User: Which surface of the target, a BppU N-terminal domain-containing protein, does this nanobody cover?

Target: MANYEDIVIKQGTDVAIELELINADGSKKDLTNHSVSAMMKRRYQDSANDPMTQAFNSVVVTPPTDGIVTLSLTNTQTDALTTRGRYLYDVELSYTDSAGNSIISRVVEGQIEVSPSVTK

Starting nanobody: QVQLQESGGGLVMTGGSLRLSCAVSGRTDKIKYMAWFRQAPGKEREFVSGMRVSTGRTYSADSVKDRFTISRDKTKNTVYLQMNSLKPEDTAVYYCAASPSSRIFIFTNDGQYDYWGQGTQVTVSS

This is the structural model for those sequences.
């Protein structure tokens, strides 16, 4: 089940987020052979090409056994988010199991409030 | 309860260097993230550089990442900001901040930090 977390970011500023992924038993989630993808959109149905849609630069941090993911947006990317208010976002992990199946799990989801910049 | 005290600010010429210190006292064992922010006159407070205390992993704003370095002395409970190649636009009050964390931590969001120092002025003259 994905965790629901609301986030605030400021338009025109860099964003750097660290996610620490913990199993139910308190152990670190092993992200070996996982990839991570994260995106924010105004509305669920918006395309990846929509001007208000942003894919995060997302990375599994070495060593992957630490369960750490980073997500980032540059100040140019956040400056392009000119529509005020709330955006939807989620974070998905994927890996290929021993049988060759692609396994995709949503680990975080929520809303992002984009705070407008008064200084340009 | 955590207290943060900055020091090391002052006047420096363009191209110069300065090292800021942040002394951390109180329940320091709960702190997972430390960062430096700055605020210039008429501007919003902005993220400079931050670290995860336990691993030493750091993040710096693009505007400073090749000039400023955050570091920590574990034995003195002190976090530093080494500032090199200073420019007039680096003039600001610099604040130390600390957080006991969450599973999702946004280094660049000042609302993520529970504890703040009082700030130290850095002035870079031409």
């Amino acid at each position: 089940m994905a965790n629901y977390e609301d986030i605030v970011i400021k338009q025109g500023t860099d964003v750097a987020i660290e996610l620490e992924l913990i199993n139910a038993d308190g152990s670190k989630k092993d992200l070996t052979n996982h990839s991570v993808s994260a995106m924010m959109k105004r509305r669920y149905q918006d395309s990846a090409n929509d001007p208000m849609t942003q894919a995060f630069n997302s990375v599994v941090v070495t060593p992957p056994t630490d369960g750490i993911v980073t997500l980032s947006l540059t100040n140019t990317q956040t400056d392009a988010l000119t529509t005020r208010g709330r955006y939807l976002y989620d974070v998905e992990l994927s890996y290929t199991d021993s049988a060759g199946n692609s396994i995709i799990s949503r680990v975080v989801e929520g809303q992002i409030e984009v705070s407008p910049s008064v200084t340009k | 309860q955590v207290q943060l005290q900055e020091s090391g600010g002052g006047l420096v010429m363009t191209g110069g260097s300065l090292r800021l210190s942040c002394a951390v006292s109180g329940r320091t064992d709960k702190i997972k993230y430390m960062a430096w922010f700055r605020q210039a006159p008429g501007k919003e407070r902005e993220f400079v550089s931050g670290m995860r205390v336990s691993t030493g992993r750091t993040y710096s704003a693009d505007s400073v990442k090749d000039r400023f370095t955050i570091s920590r002395d574990k034995t003195k409970n002190t976090v530093y900001l080494q500032m090199n190649s200073l420019k007039p636009e680096d003039t600001a009050v610099y604040y130390c901040a600390a957080s006991p964390s969450s599973r999702i931590f946004i280094f660049t969001n000042d609302g993520q930090y529970d504890y703040w120092g009082q700030g130290t002025q850095v002035t870079v003259s031409s």

Model: It covers an exposed strand and its surroundings. Numbering each chain sequentially, the binder's CDR3 pairs backbone to backbone with target A16, E18 and E20, while binder R52 forms salt bridges with E18 and E20. All structures and outcomes here are computed, and would need experiments to confirm them.

User: Binder Y59, in CDR2, rests against target A16 and T70. What does Y59R do to predicted binding?

Model: It impairs it. Arginine keeps only A16, and binder D62 loses its backbone hydrogen bond to target D14. A flexible, charged chain probably covers this patch less well than a ring.

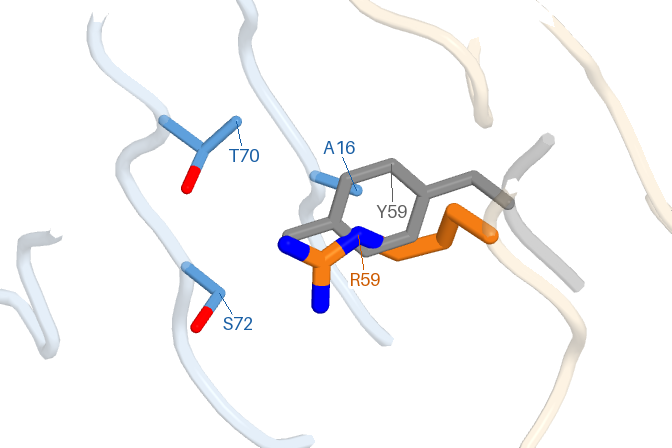
Y59R near target A16, T70 and S72, with the old side chain gray, the new one orange and target residues blue. These views use one predicted model apiece and draw its polar contacts as dashes; the discussion ignores those that don't recur across predictions.

User: Binder R57 touches target V61, and I104 in CDR3 touches E5, L19 and V108. With R57Q+I104R, is the modelled complex more or less stable?

Model: Less stable, and no reliable binding arrangement emerges. A charge at the largely hydrophobic site of 104 may be costly, but either change could be responsible.

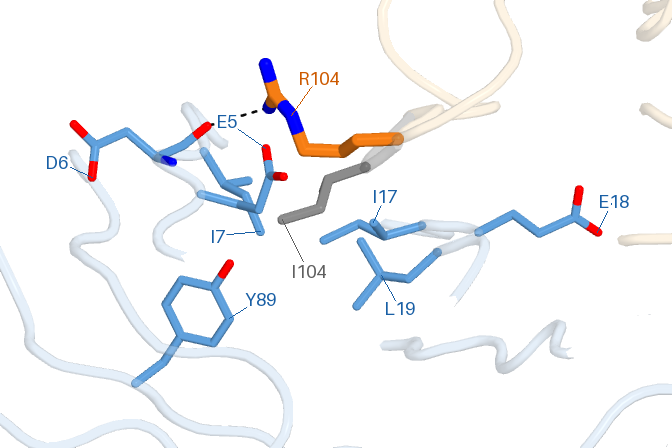
I104R with target E5, I7, I17, L19 and Y89.

User: Is Y59F, at the tyrosine against target A16 and T70, a predicted upgrade?

Model: More of a sidegrade, so tyrosine stays. Phenylalanine keeps A16 but loses T70. The hydroxyl seems to contribute little in this design.

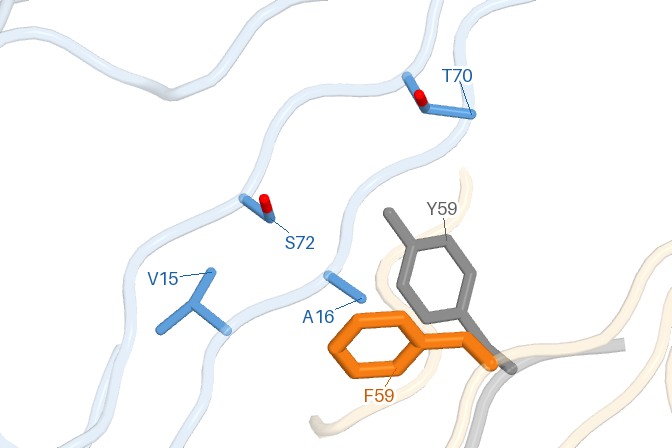
Y59F near target A16 and T70.

User: Y59H+F105R replaces that ring and binder F105, whose backbone bonds to target E18. Is predicted binding up, down or flat?

Model: Far down. The model cannot place this mutant with confidence, so no contacts explain the drop or separate the two changes.

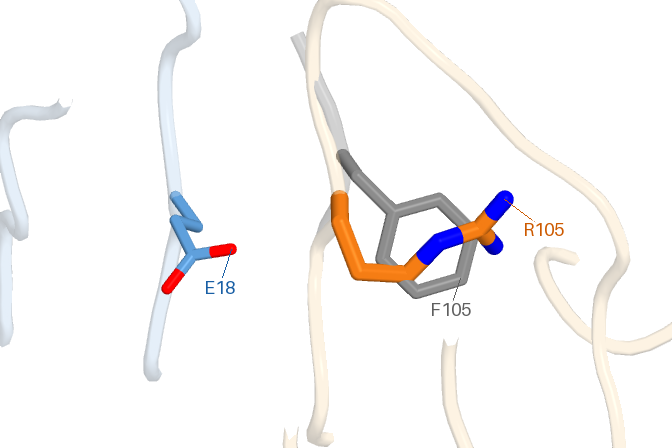
F105R beside target E18.

User: Binder F107 bonds to the backbone of target A16 and lies against A16 and E18. Is F107I predicted to bind more strongly or weakly?

Model: More strongly, making it the best design so far. Isoleucine keeps those contacts, and binder Y59 now touches E18 and hydrogen-bonds to it. A smaller, beta-branched side chain probably suits the strand and leaves Y59 room.

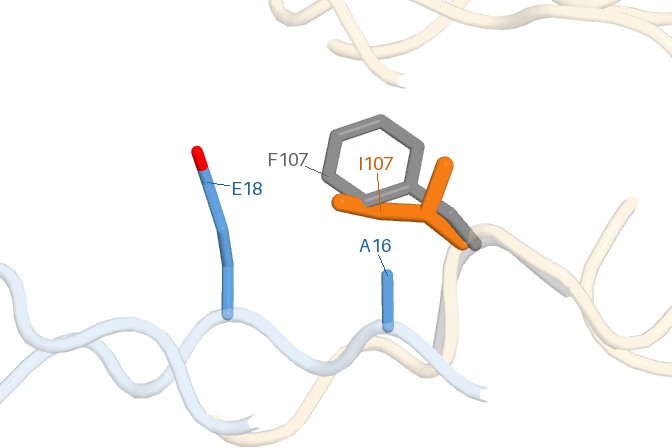
F107I with target A16 and E18.

User: Binder R103 now touches target I22 and pairs with E20's backbone, while I107 covers A16 and E18. With R103G+I107W, would predicted binding stay the same?

Model: No, it would decrease. Both backbone bonds survive, but the I22 contact goes, Y59 loses its bond to E18, and binder R52 stops packing on target E18 and I68. Tryptophan may crowd its neighbours, though its effect isn't isolated.

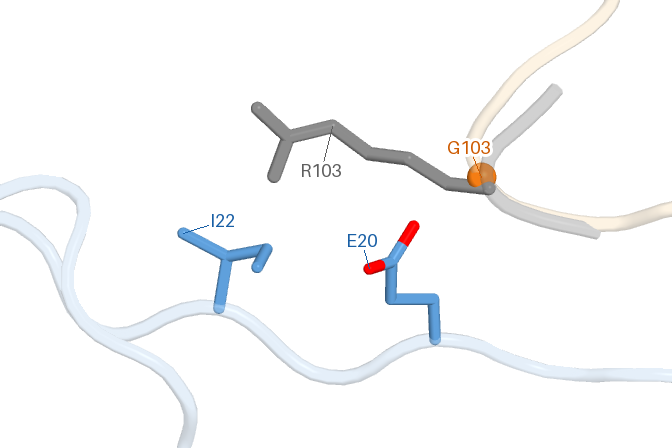
R103G near target E20 and I22.

User: Binder I104 sits against target E5, L19 and V108. How does I104L affect predicted binding?

Model: It enhances it, so L104 joins I107 in the best design so far. Leucine gives up V108 but adds target I7 and I17. Branching farther from the backbone probably fits this hydrophobic patch better.

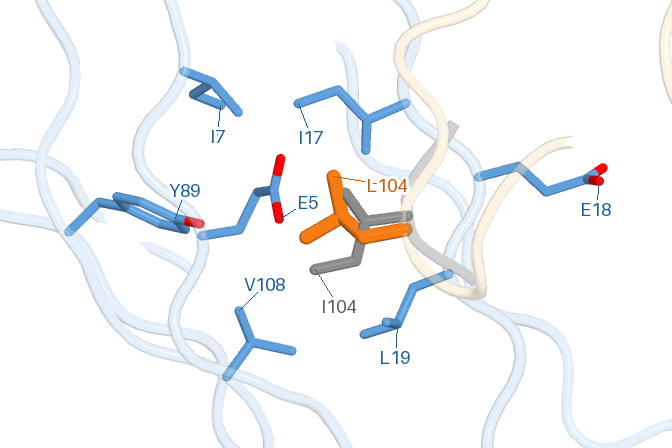
I104L among target E5, I7, I17, L19 and V108.

User: Binder Y33, in CDR1, packs against target E18 and hydrogen-bonds to it. Does Y33H make the modelled complex more or less stable?

Model: Less stable. Histidine only grazes E18, and Y59 loses its bond there too. The shorter side chain apparently cannot reach the carboxylate well.

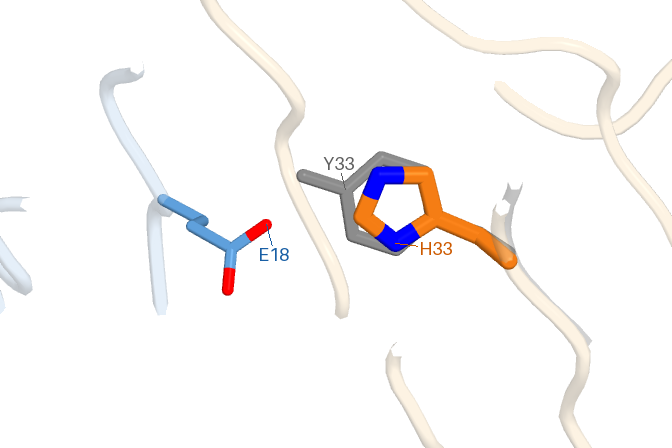
Y33H beside target E18.

User: Binder I107 touches target E18 and pairs with A16's backbone. Is I107Y an upgrade in the predictions?

Model: No, a downgrade. Tyrosine adds packing on A16 and a hydrogen bond to E18, but R52 stops packing on E18. A ring here seems to crowd the other residues around that glutamate, outweighing the extra bond.

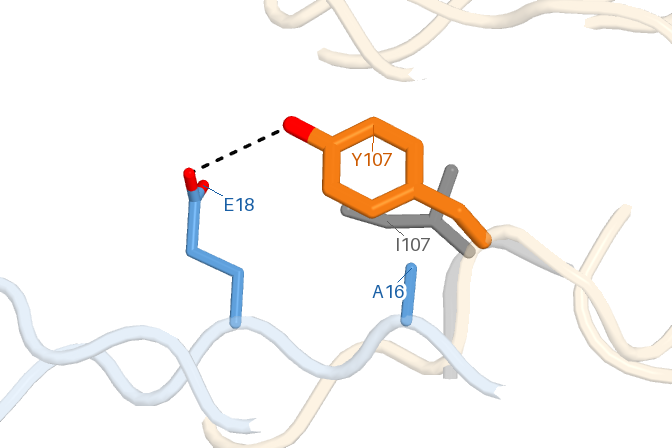
I107Y with target A16 and E18.

User: F105W+I107V alters the binder residues paired with target E18 and A16. Which way does predicted binding go?

Model: Far down. The pairing holds and tryptophan touches E18, but valine doesn't. Y59 also loses A16, and D62 its bond to D14. Extra bulk at 105, shorter reach at 107, or both may be responsible.

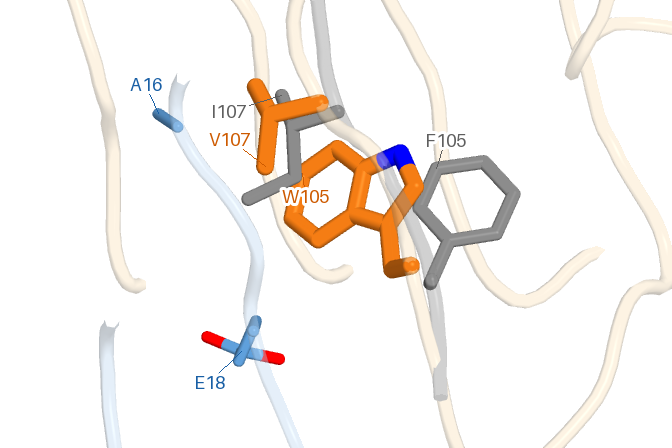
F105W+I107V along target A16 and E18.

User: Binder R103 touches target I22 and pairs with E20, and F105 pairs with E18. Is R103G+F105V a stronger or weaker predicted binder?

Model: Stronger, and both changes enter the best design so far. The backbone bonds remain and the I22 contact disappears, so contacts don't explain the gain. Valine favors strands and glycine may ease the loop, but neither is tested alone.

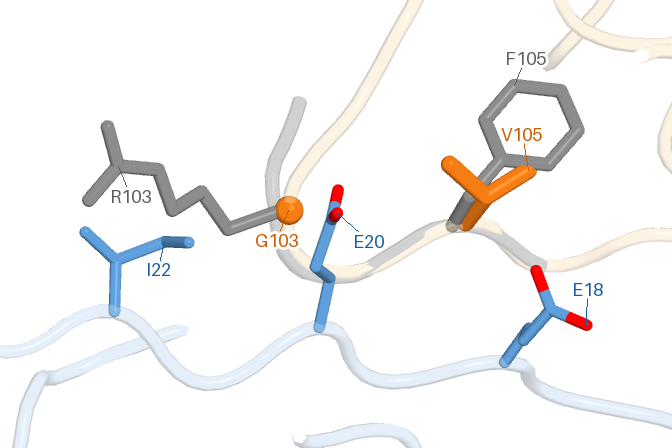
R103G+F105V with target E18, E20 and I22.

User: Binder I31 has no lasting target contact, and R57 rests on target V61 and T70. Would I31L+R57Y leave predicted binding unchanged?

Model: No, it would fall. Leucine stays clear and tyrosine keeps both contacts, while binder T108 loses its bond to D14's backbone. The contacts don't show which change causes that.

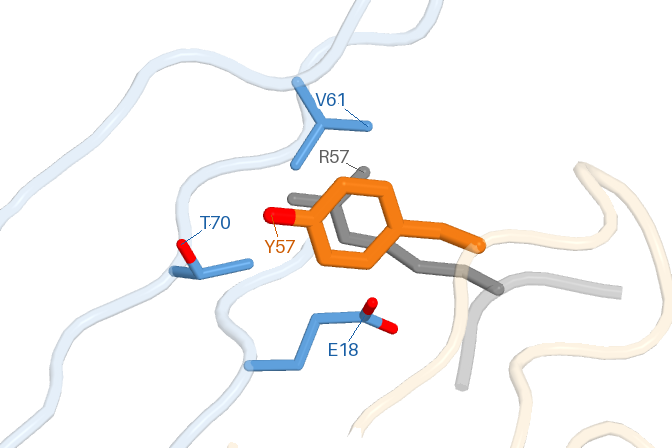
R57Y near target E18, V61 and T70.

User: Binder G103 pairs with target E20, and L104 touches E5, I17 and L19. What does G103N+L104Y do to predicted binding?

Model: It impairs it greatly, although tyrosine adds I7 and a hydrogen bond to target Y89. T108 loses its D14 bond, and binder D62 sits near the like charge of D14. The larger side chains may shift the loop, individually or together.

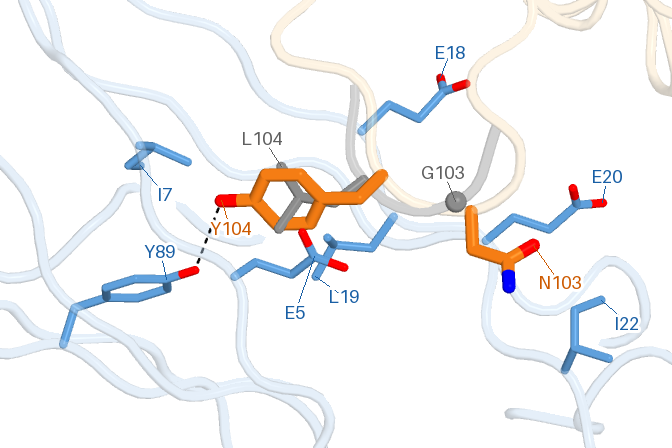
G103N+L104Y with target E5, I7, L19, E20 and Y89.

User: Binder T108 bonds to the backbone of target D14 and A16, and touches D14, V15 and A16. Is the modelled complex more or less stable with T108N?

Model: Less stable. Asparagine keeps both bonds but stops packing on D14, and D62 loses its D14 bond while facing that negative charge. Threonine's compact branch probably seats this end better.

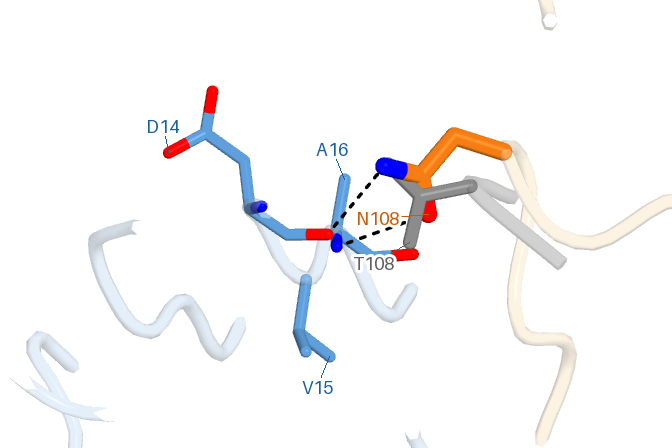
T108N with target D14, V15 and A16.

User: Binder Y59 now bonds to target E18 besides touching A16 and T70. Is Y59F a predicted upgrade here?

Model: No, a downgrade. Phenylalanine keeps only T70, and T108 loses its D14 bond. The change was neutral earlier, probably because the hydroxyl reached E18 only after F107I.

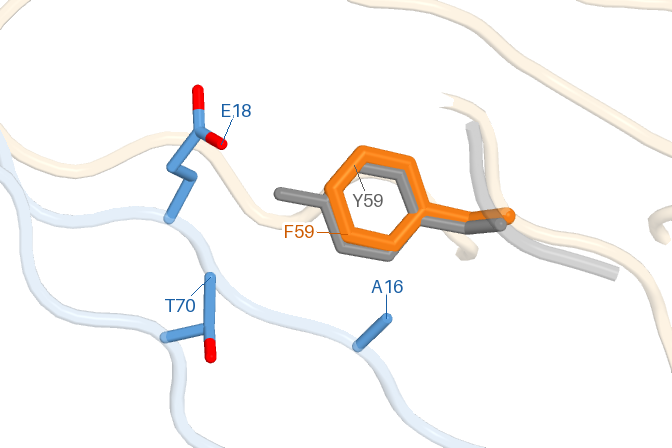
Y59F with target A16, E18 and T70.

User: Y33W replaces the binder's other tyrosine that touches and bonds to target E18. Is predicted binding up, down or flat?

Model: Down. Tryptophan still touches E18 but makes no hydrogen bond. As with histidine, the missing hydroxyl is the likely cause.

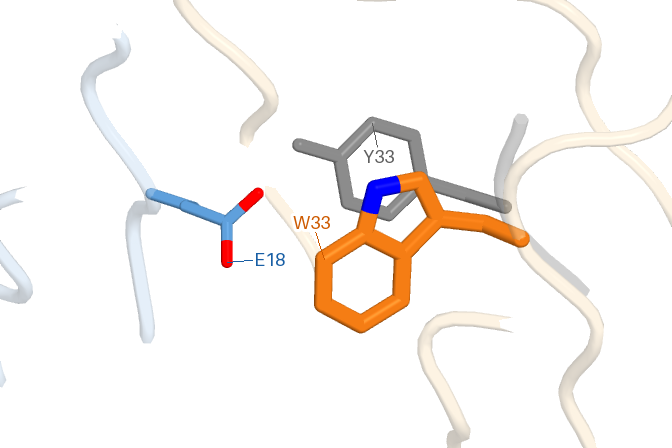
Y33W beside target E18.

User: Which design is best overall?

Model: The one carrying R103G+I104L+F105V+F107I, predicted to bind far better than the start, with a confidently modelled interface.

Final nanobody: QVQLQESGGGLVMTGGSLRLSCAVSGRTDKIKYMAWFRQAPGKEREFVSGMRVSTGRTYSADSVKDRFTISRDKTKNTVYLQMNSLKPEDTAVYYCAASPSSGLVIITNDGQYDYWGQGTQVTVSS

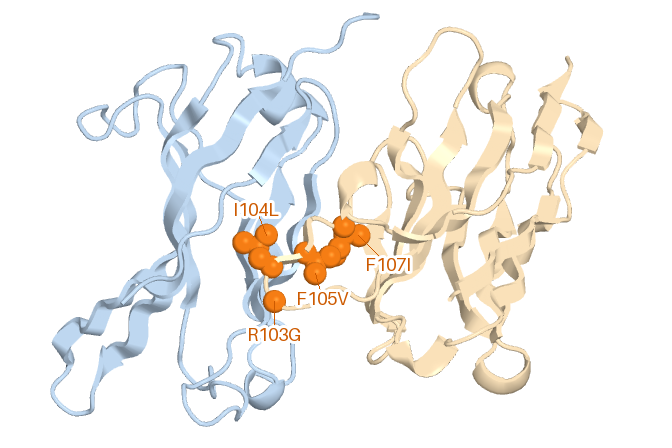
The final complex, with the target pale blue, the binder pale orange and changed side chains as orange spheres.

User: What does this target want from a binder?

Model: The predictions favor a CDR3 that pairs with the target strand through binder 103, 105 and 107, with glycine and valine together at the first two and isoleucine at the third. Leucine at 104 and the unvaried I106 cover the hydrophobic patch of target I7, I17 and L19, while T108 holds the backbone of D14 and A16. Target E18 is best surrounded by the hydroxyls of binder Y33 and Y59 and the positive charge of R52, also unvaried.

The predictions disfavor rings at 107, losing either hydroxyl, and asparagine at 108. Arginine or tyrosine at 104 and arginine or tryptophan at 105 also look unpromising, though each appears only alongside another change. An added hydrogen bond is no assurance of better predicted binding when neighbouring contacts suffer.